The target is an ADF-H domain-containing protein from rosids.

Target sequence: MAVHDECKLKFLELKAKRNHRFIVFKIDEKIQQVTVERVGSPQESYEDFTKSLPADECRYAVFDFDFTTSENVQKSKIFFIAWYV

Starting antibody Fv: VH: QVQLVQSGAEVKKPGASVKVSCRASGYTDDFYSVSWVRQAPGQGLEWMGWIIPDFGDTDYSQKLQGRVTMTTDTSTNTVYMELRTLQSDDTAVYYCARTLVDEDDNVMLIHLEVWGQGTTVTVSS VL: DVVMTQSPLSLPVTLGQPASISCRSSQSLKILFFGTYLNWFQQGPGQSPRRLIYKVSNRASGVPDRFSGSGSGTDFTLKISRVEAEDVGVYYCMQNIYQSGTFGGGTKVEIK

The two are predicted to dock like this:
Amino acid sequence: MAVHDECKLKFLELKAKRNHRFIVFKIDEKIQQVTVERVGSPQESYEDFTKSLPADECRYAVFDFDFTTSENVQKSKIFFIAWYV
Amino acid sequence: QVQLVQSGAEVKKPGASVKVSCRASGYTDDFYSVSWVRQAPGQGLEWMGWIIPDFGDTDYSQKLQGRVTMTTDTSTNTVYMELRTLQSDDTAVYYCARTLVDEDDNVMLIHLEVWGQGTTVTVSS
Amino acid sequence: DVVMTQSPLSLPVTLGQPASISCRSSQSLKILFFGTYLNWFQQGPGQSPRRLIYKVSNRASGVPDRFSGSGSGTDFTLKISRVEAEDVGVYYCMQNIYQSGTFGGGTKVEIK
């Protein structure tokens, strides 16, 4: 299964700029490629993300957890999620 | 060095609930996940779910969805796992396990680097 | 759920001899452009599990170099080049990239 170039481009954009809260990827069976289905704004929550996932279909996603360290340093960690039914 | 210390053994009757604690001590990063894994006598390891303590976000195995709740008390670096409506086949050793420093520069996965000592839960009539 | 199948279930080994454990995943563990993610754990008698290998072939901190991992896609192997007495225990493969993490059924390594 090939991965559409947009998927890596969006991930690299998120990683570098932190301009998206999450990215949802799906298999587009018409072109037999993994494509970007949805991009979350920085204002969306993890709960908003999980509500957007289909109950009976597979998805891949990355989610950027934004937090402040105990030393008051702003950081974020990108979490990978594979949704499989 | 991070150490995970779990609460003591429990004996329960069918239908009851159990709440197991897992307290982190020592040096740790500010961001991590905690997973729960159980092991029935003579059996293999079964993943139950995870929690991200700083956010309270959880994800549970489909088998246990509806019966398990994971919570946190960040002021004491403690995570709790509660399993309700216990049956005899819930008899197991329950482990907590957590990530340490991110070992994947690109993305973070659930890593089971440090394990607690285990909590034996026995469900018998 | 993703099913992880290990073989053999029991592996009696003579000290100093090699051991090989197989793990097969029902789904590919190669994730997009990120890499392939398969873990191996060791659990000694009466002990908590410990991680041996992550991302197919990377040894965790403190794991002797006699342990090596290999594989691709759905088929993976853990090798112990020369088994020592301390290697007795049960070995588990594990995937943790799909929503529900899953372990293999385990392979019990014994000294005969």
């Amino acid at each position: 299964m090939a991965v559409h170039d947009e998927c890596k481009l969006k991930f690299l954009e998120l990683k570098a700029k932190r301009n998206h809260r999450f990215i949802v990827f799906k298999i587009d069976e018409k072109i037999q490629q993994v494509t970007v289905e949805r991009v979350g704004s920085p204002q969306e929550s993890y709960e908003d993300f999980t509500k957007s996932l289909p109950a009976d279909e597979c998805r891949y996603a990355v989610f950027d957890f934004d937090f402040t360290t105990s030393e008051n340093v702003q950081k974020s960690k990108i979490f990978f999620i594979a949704w499989y039914v | 060095q991070v150490q995970l210390v779990q609460s003591g053994a429990e004996v329960k009757k069918p239908g009851a609930s159990v709440k197991v604690s897992c307290r982190a001590s020592g040096y740790t990063d500010d961001f991590y996940s905690v997973s729960w894994v159980r092991q029935a006598p003579g059996q293999g390891l079964e993943w139950m779910g995870w929690i991200i303590p700083d956010f309270g976000d959880t994800d549970y195995s489909q088998k246990l969805q509806g019966r398990v709740t994971m919570t946190t008390d960040t002021s004491t670096n403690t995570v709790y796992m509660e399993l309700r409506t216990l049956q005899s086949d819930d008899t197991a050793v329950y482990y907590c396990a957590r990530t340490l420093v991110d070992e994947d520069d690109n993305v973070m996965l659930i890593h089971l680097e440090v394990w607690g000592q285990g909590t034996t839960v026995t469900v018998s009539s | 759920d993703v099913v992880m199948t290990q073989s053999p279930l029991s592996l009696p080994v003579t000290l100093g001899q090699p051991a090989s454990i197989s793990c097969r995943s029902s789904q590919s563990l190669k994730i997009l452009f990120f890499g392939t993610y398969l873990n191996w754990f060791q659990q000694g008698p009466g002990q908590s599990p410990r991680r041996l290998i992550y991302k197919v072939s990377n040894r965790a901190s403190g794991v002797p170099d006699r342990f090596s991992g290999s594989g691709s896609g759905t088929d993976f192997t853990l090798k112990i080049s020369r088994v020592e007495a301390e290697d007795v225990g049960v070995y588990y493969c594990m995937q943790n990239i799909y929503q529900s993490g899953t372990f293999g059924g385990g392979t019990k390594v014994e000294i005969k």

Every structure and outcome here comes from a computational prediction, with nothing measured in a lab.

The first trial swaps light isoleucine 97 to tryptophan (numbering runs sequentially along each chain). This CDR-L3 residue makes a backbone hydrogen bond with target Ala82. Once tryptophan is in the sequence, affinity is predicted to be lower, so the starting design remains the reference, the best design so far. The variant cannot be placed reliably on the target. Perhaps the large ring leaves the backbones too little room to pair.

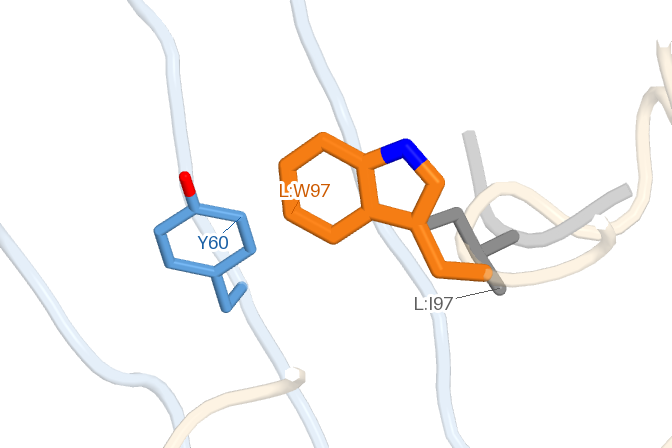
Light isoleucine 97 to tryptophan is shown with target Tyr60, the old side chain in gray, the new one in orange and the target in blue. Only one of the repeated predictions is pictured each time, with dashes for its possible hydrogen bonds; the discussion ignores those that don't recur across predictions.

Trial 2 swaps heavy asparagine 106 to glutamate in CDR-H3 and light leucine 32 to phenylalanine in CDR-L1. The asparagine hydrogen-bonds to target Lys15, and the leucine rests against target Phe25, Val34 and Tyr60. Against the reference, this variant wins on predicted affinity, and both swaps carry forward. Heavy Glu106 forms a salt bridge with target Lys15 and touches Phe11, while light Phe32 keeps the leucine's partners. Either the charge pairing or a fuller fit in the hydrophobic patch could explain the gain.

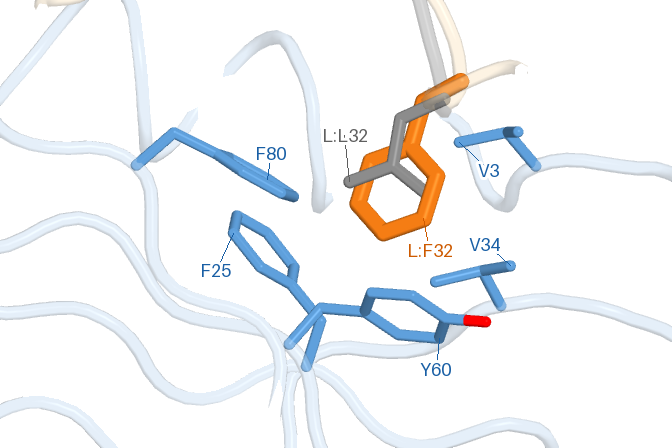
Light leucine 32 to phenylalanine is shown with target Val3, Phe25, Val34, Tyr60 and Phe80.

Trial 3 swaps heavy leucine 109 to glycine, removing a CDR-H3 side chain that lies against target Phe80. According to the prediction, the variant binds about as well as the reference, which stays. Glycine only grazes target Phe79, so the leucine's contact probably contributes little.

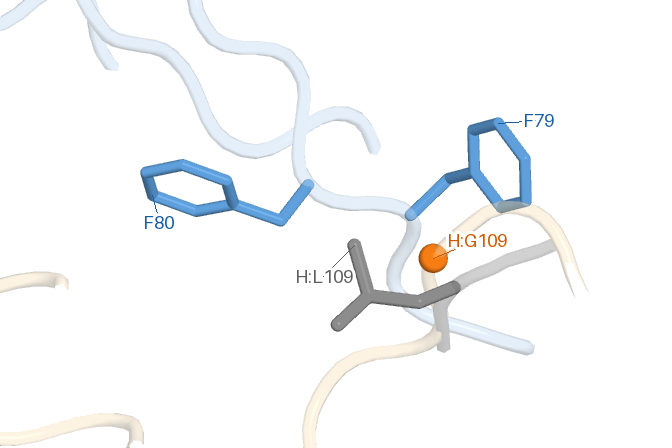
Heavy leucine 109 to glycine is shown with target Phe79 and Phe80.

Trial 4 swaps heavy valine 101 to glutamate and light isoleucine 31 to tyrosine. The CDR-H3 valine touches target Lys77, and the CDR-L1 isoleucine meets target Tyr60 and Phe80. With both in place, affinity is predicted to be far lower, and neither is kept. No dependable binding arrangement emerges. Glutamate near lysine looks attractive, but burying a charge can be costly, and the tyrosine may be too bulky.

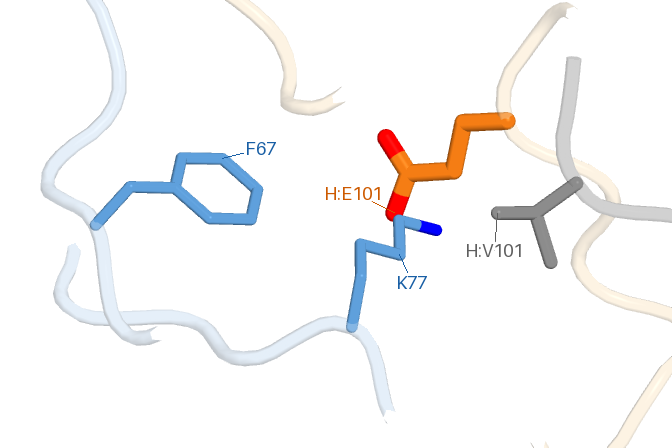
Heavy valine 101 to glutamate is overlaid on the reference pose beside target Phe67 and Lys77.

Trial 5 swaps light glutamine 99 to proline in CDR-L3. The glutamine leans on target Trp83 and shares a backbone hydrogen bond with target Ala82. The proline variant beats the reference on predicted affinity and replaces it. Proline keeps the Trp83 contact but loses the hydrogen bond, while light Ile97 gains packing against target Ala82 and light Tyr98 against target Phe79. Its rigid ring may hold the loop in a shape that suits this target strand, outweighing some lost CDR-H3 contacts.

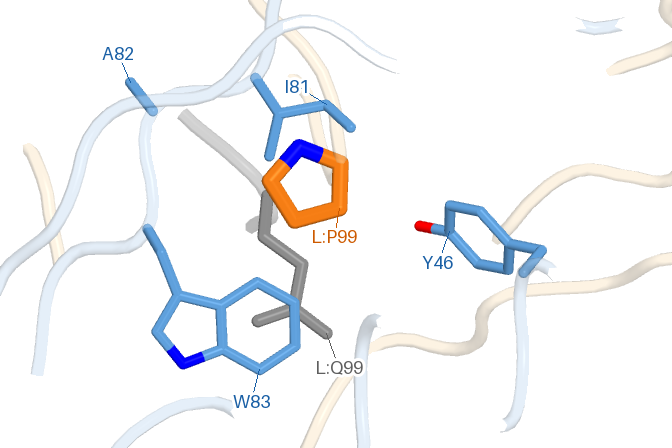
Light glutamine 99 to proline is shown with target Tyr46, Ile81, Ala82 and Trp83.

Trial 6 swaps heavy valine 107 to proline, where CDR-H3 touches target Phe11 and Phe80. According to the prediction, this variant binds far worse than the reference, and it is dropped. Proline leaves Phe11, contacts target Phe79 and Phe80, and forms a backbone hydrogen bond with Phe80, while CDR-H2 loses contacts with target Tyr46, Phe65 and Phe79. Here the constrained backbone seems to shift the loop and unsettle the rest of the heavy chain.

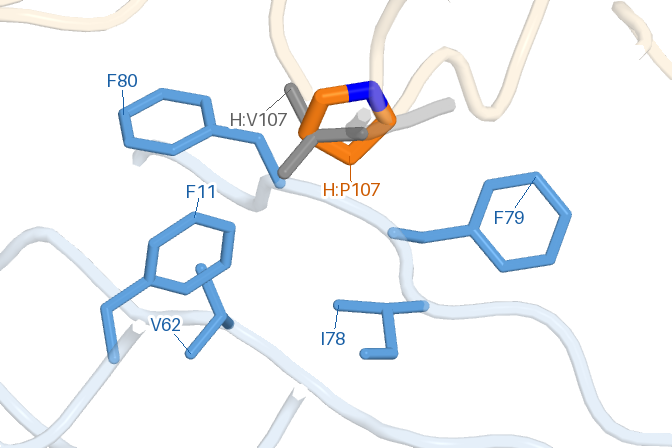
Heavy valine 107 to proline is shown with target Phe11, Phe79 and Phe80.

Trial 7 swaps heavy isoleucine 52 to aspartate. This CDR-H2 residue sits against target Phe65 and Phe79. Once aspartate is there, affinity is expected to be much lower, so isoleucine stays. Aspartate merely brushes Phe65, and heavy Phe55 loses its hold on that ring too. The likely cause is a short, charged group giving up water beside aromatic rings that offer it no partner.

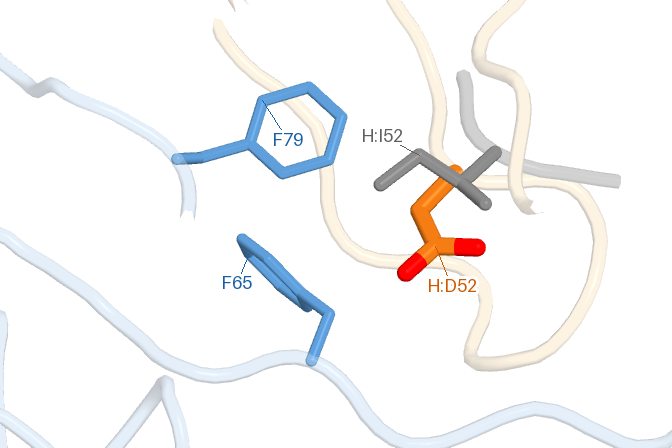
Heavy isoleucine 52 to aspartate is shown with target Phe65 and Phe79.

Trial 8 swaps light isoleucine 31 to valine, phenylalanine 32 to tryptophan and phenylalanine 34 to tryptophan. All three CDR-L1 residues touch target Phe80. Light Phe32 also meets target Val3, Phe25, Val34 and Tyr60, and light Phe34 meets target Phe11. Against the reference, the variant loses heavily on predicted affinity and is set aside. Light Trp32 gives up target Phe80 and light Phe33 gives up target Val3, yet most contacts survive and light Trp34 adds target Val62. Crowding is possible, but the contacts do not explain so large a drop.

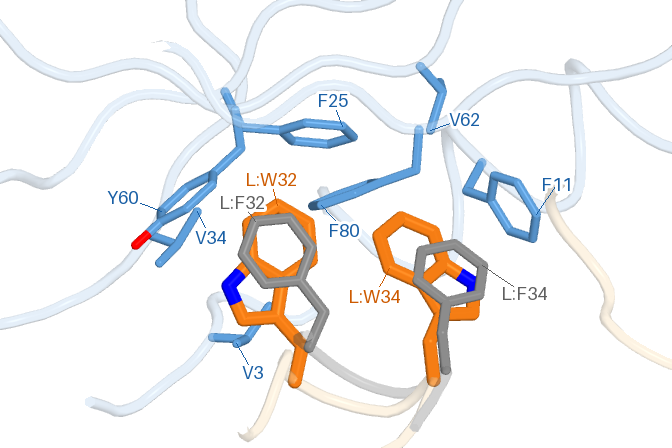
Light phenylalanines 32 and 34 to tryptophan are shown with target Phe11, Phe25, Tyr60, Val62 and Phe80.

Trial 9 swaps heavy aspartate 57 to threonine and returns light phenylalanine 32 to leucine and light proline 99 to glutamine. The CDR-H2 aspartate touches target Tyr46 and Phe65, the phenylalanine fills the patch around target Phe25, and the proline meets target Trp83. The prediction has this variant binding worse than the reference, which stands. Threonine keeps the aspartate's partners, leucine loses target Val3, and glutamine regains its backbone bond to target Ala82. Undoing the favorable proline probably accounts for some of the loss, though the swaps are not separated here.

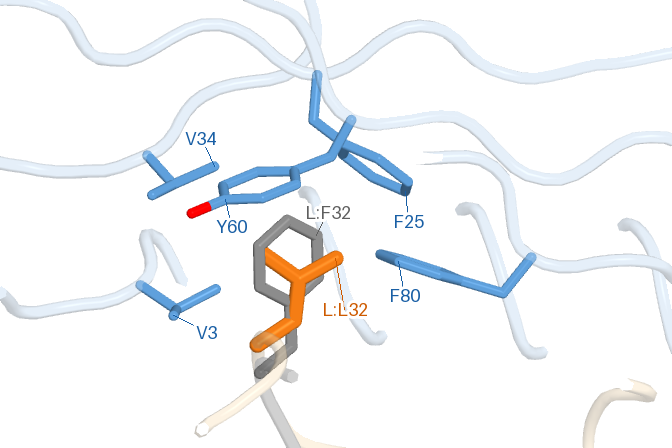
Light phenylalanine 32 to leucine is shown with target Val3, Phe25, Val34, Tyr60 and Phe80.

Trial 10 swaps light phenylalanine 32 to aspartate in that same patch, and light tyrosine 98 to leucine. The CDR-L3 tyrosine lies against target Phe79 and Ile81 and pairs its backbone with target Ala82. Once both are in the sequence, computed affinity is far lower, and they are discarded. The modelled complex is too uncertain to read contacts from. A charge in a hydrophobic patch is a plausible cause, as is the loss of the tyrosine ring.

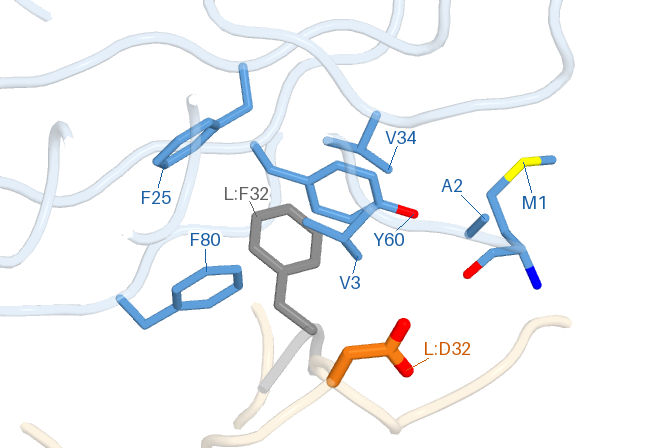
Light phenylalanine 32 to aspartate is overlaid on the reference pose beside target Val3, Phe25, Val34 and Tyr60.

Trial 11 swaps only light phenylalanine 32 to tyrosine, adding a hydroxyl to the ring that sits among target Val3, Phe25, Val34, Tyr60 and Phe80. The variant loses to the reference by a wide margin on predicted affinity, so phenylalanine stays. No reliable placement is found. Since only the hydroxyl differs, the patch probably lacks either room or a hydrogen-bond partner for it.

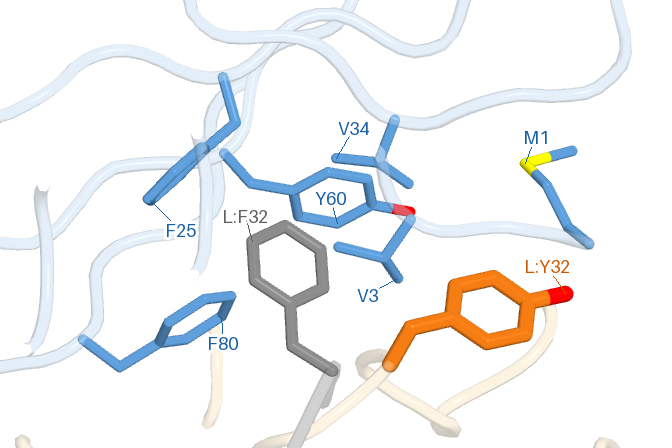
Light phenylalanine 32 to tyrosine is shown with target Val3, Phe25, Val34, Tyr60 and Phe80.

Trial 12 swaps heavy isoleucine 52 to leucine, methionine 108 to glutamine and leucine 109 to methionine. Heavy Ile52 touches target Phe65 and Phe79. Heavy Met108 lies against target Lys77 and Phe79, with backbone bonds to target Ile78 and Phe80, while heavy Leu109 by now has no consistent partner. According to the prediction, this variant binds better than the reference, and it takes over.

Heavy Leu52 keeps both aromatic partners, heavy Gln108 retains the old contacts and adds packing against target Ile78, and heavy Met109 reaches target Phe80. Heavy Trp50 also gains target Phe79, and heavy Val101 regains target Lys77. The swaps together seem to seat the heavy chain more snugly along the strand, but none can be credited alone.

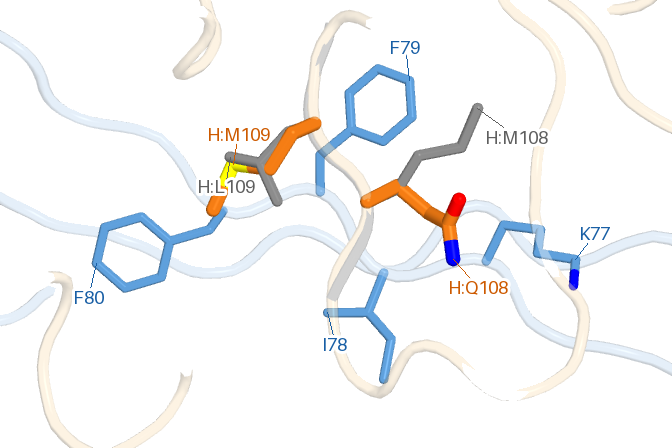
Heavy methionine 108 to glutamine and leucine 109 to methionine are shown with target Lys77, Ile78, Phe79 and Phe80.

Trial 13 swaps heavy glutamine 108 to leucine, light phenylalanine 33 to proline and light tyrosine 98 to phenylalanine. The glutamine pairs with the backbone of target Ile78 and Phe80, and the tyrosine with that of Ala82. Light Phe33 covers target Val3 and the helix residues Cys7, Lys8 and Phe11. With these swaps in, affinity is predicted to be far lower, and none is kept. Light Pro33 makes no lasting contact, heavy Leu108 loses the bond to target Ile78, and light Phe98 loses the bond to target Ala82. Uncovering the helix and loosening the strand pairing may both contribute.

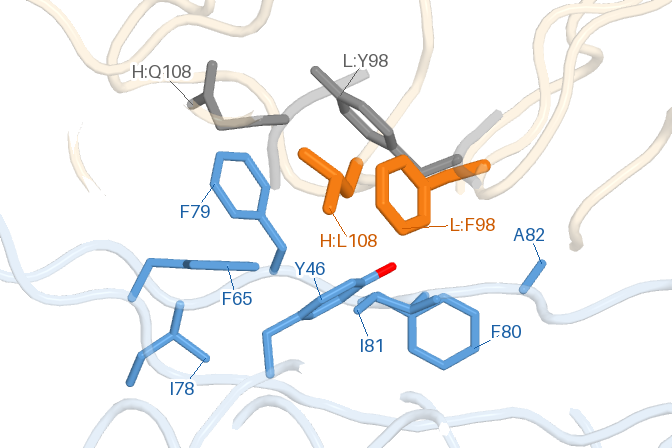
Heavy glutamine 108 to leucine and light tyrosine 98 to phenylalanine are shown with target Tyr46, Phe65 and Ile78 through Ala82.

Trial 14 swaps heavy phenylalanine 31 to threonine in CDR-H1 and heavy glutamate 103 to aspartate in CDR-H3. The phenylalanine touches target Phe65, Phe67, Lys77 and Phe79, and the glutamate forms salt bridges with target Lys75 and Lys77. Against the reference, the variant roughly ties on predicted affinity and is not adopted. Threonine only skims Phe67 and Lys77, and the salt bridges disappear. New contacts from heavy Tyr32 to target Lys77 and heavy Asp54 to target Phe67 may compensate, or the lost ones may be worth little.

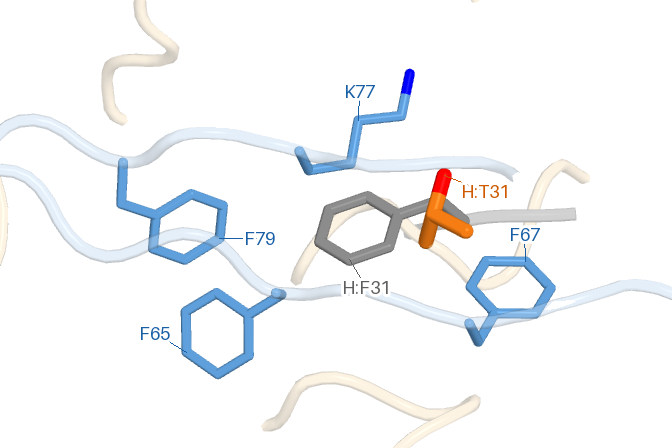
Heavy phenylalanine 31 to threonine is shown with target Phe65, Phe67, Lys77 and Phe79.

Trial 15 swaps heavy phenylalanine 31 to methionine and light phenylalanine 32 to asparagine, replacing the rings that face target Phe67 and Phe25, respectively. According to the prediction, the variant binds far worse than the reference, and it is dropped. Its position on the target is uncertain. Suspicion falls on the polar asparagine, since the light position fares poorly even with tyrosine, whereas the heavy one can do without its ring.

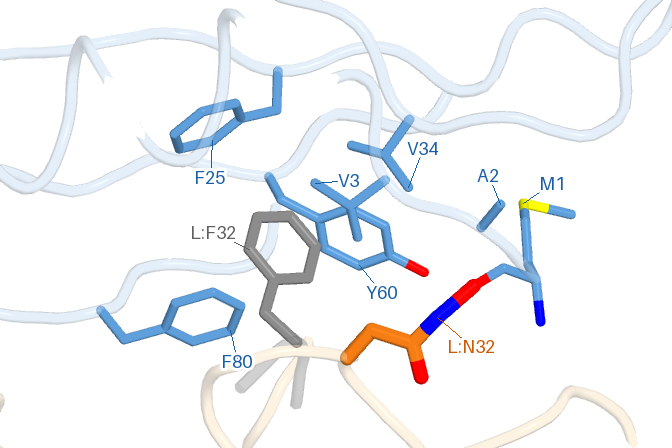
Light phenylalanine 32 to asparagine is shown with target Val3, Phe25, Val34, Tyr60 and Phe80.

Trial 16 swaps heavy phenylalanine 31 to tryptophan, amid target Phe65, Phe67, Lys77 and Phe79. Once tryptophan is in, affinity is expected to be lower, and the reference holds. The new ring keeps those partners except Phe65, and heavy Trp50 loses target Phe79. The threonine variant also lacks the Phe65 contact yet ties, so excess bulk disturbing nearby packing is the likelier explanation.

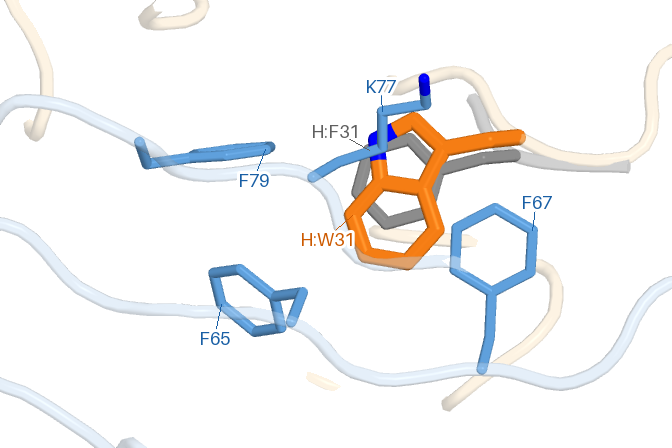
Heavy phenylalanine 31 to tryptophan is shown with target Phe65, Phe67, Lys77 and Phe79.

Trial 17 swaps heavy phenylalanine 31 to tyrosine in the same aromatic cluster, and heavy aspartate 102 to tyrosine, where CDR-H3 just brushes target Lys77. Against the reference, the variant loses on predicted affinity and is not kept. Heavy Tyr31 retains only target Phe67, and heavy Tyr102 finds no stable partner. Heavy Trp50 again loses target Phe79, which fits the idea of crowding, though either swap could be responsible.

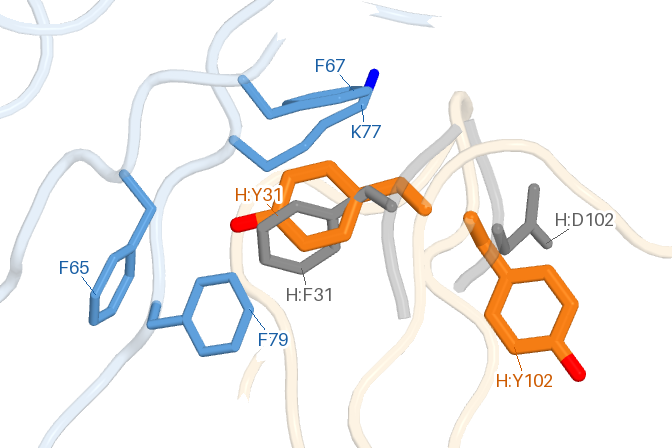
Heavy phenylalanine 31 to tyrosine and aspartate 102 to tyrosine are shown with target Phe65, Phe67, Lys77 and Phe79.

The best design overall is the one from trial 12, which has a confidently modelled interface and is predicted to bind far better than the start. Its new residues are heavy Leu52, Glu106, Gln108 and Met109, and light Phe32 and Pro99.

Final design: VH: QVQLVQSGAEVKKPGASVKVSCRASGYTDDFYSVSWVRQAPGQGLEWMGWILPDFGDTDYSQKLQGRVTMTTDTSTNTVYMELRTLQSDDTAVYYCARTLVDEDDEVQMIHLEVWGQGTTVTVSS VL: DVVMTQSPLSLPVTLGQPASISCRSSQSLKIFFFGTYLNWFQQGPGQSPRRLIYKVSNRASGVPDRFSGSGSGTDFTLKISRVEAEDVGVYYCMQNIYPSGTFGGGTKVEIK

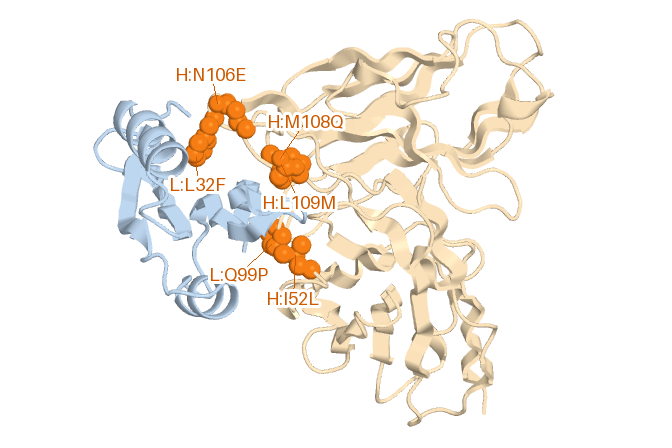
The whole final complex is shown with the target in pale blue, the binder in pale orange and the side chains that differ from the start as orange spheres.

Against this target, the predictions favor a binder that pairs its backbone with the strand from target Ile78 to Ala82 and covers the surrounding hydrophobic surface. Heavy Gln108 and light Tyr98 supply that pairing, and proline suits light position 99 beside target Trp83. Light position 32 calls for a nonpolar side chain, with phenylalanine in the best design, while light Phe33 and Phe34 cover the area around target Phe11. Heavy position 52 favors leucine or isoleucine against target Phe65 and Phe79. Heavy Glu106 offers a matching charge to target Lys15, although its benefit is never isolated.

The predictions argue against aspartate at heavy 52, proline at heavy 107, tryptophan at light 97 and rings larger than phenylalanine at heavy 31. At light 32 they disfavor tyrosine and, on the weaker evidence of combined swaps, tryptophan, aspartate and asparagine. Smaller side chains appear tolerated at heavy 31, 103 and 109, so a contact seen in a model is not always one that predicted affinity depends on.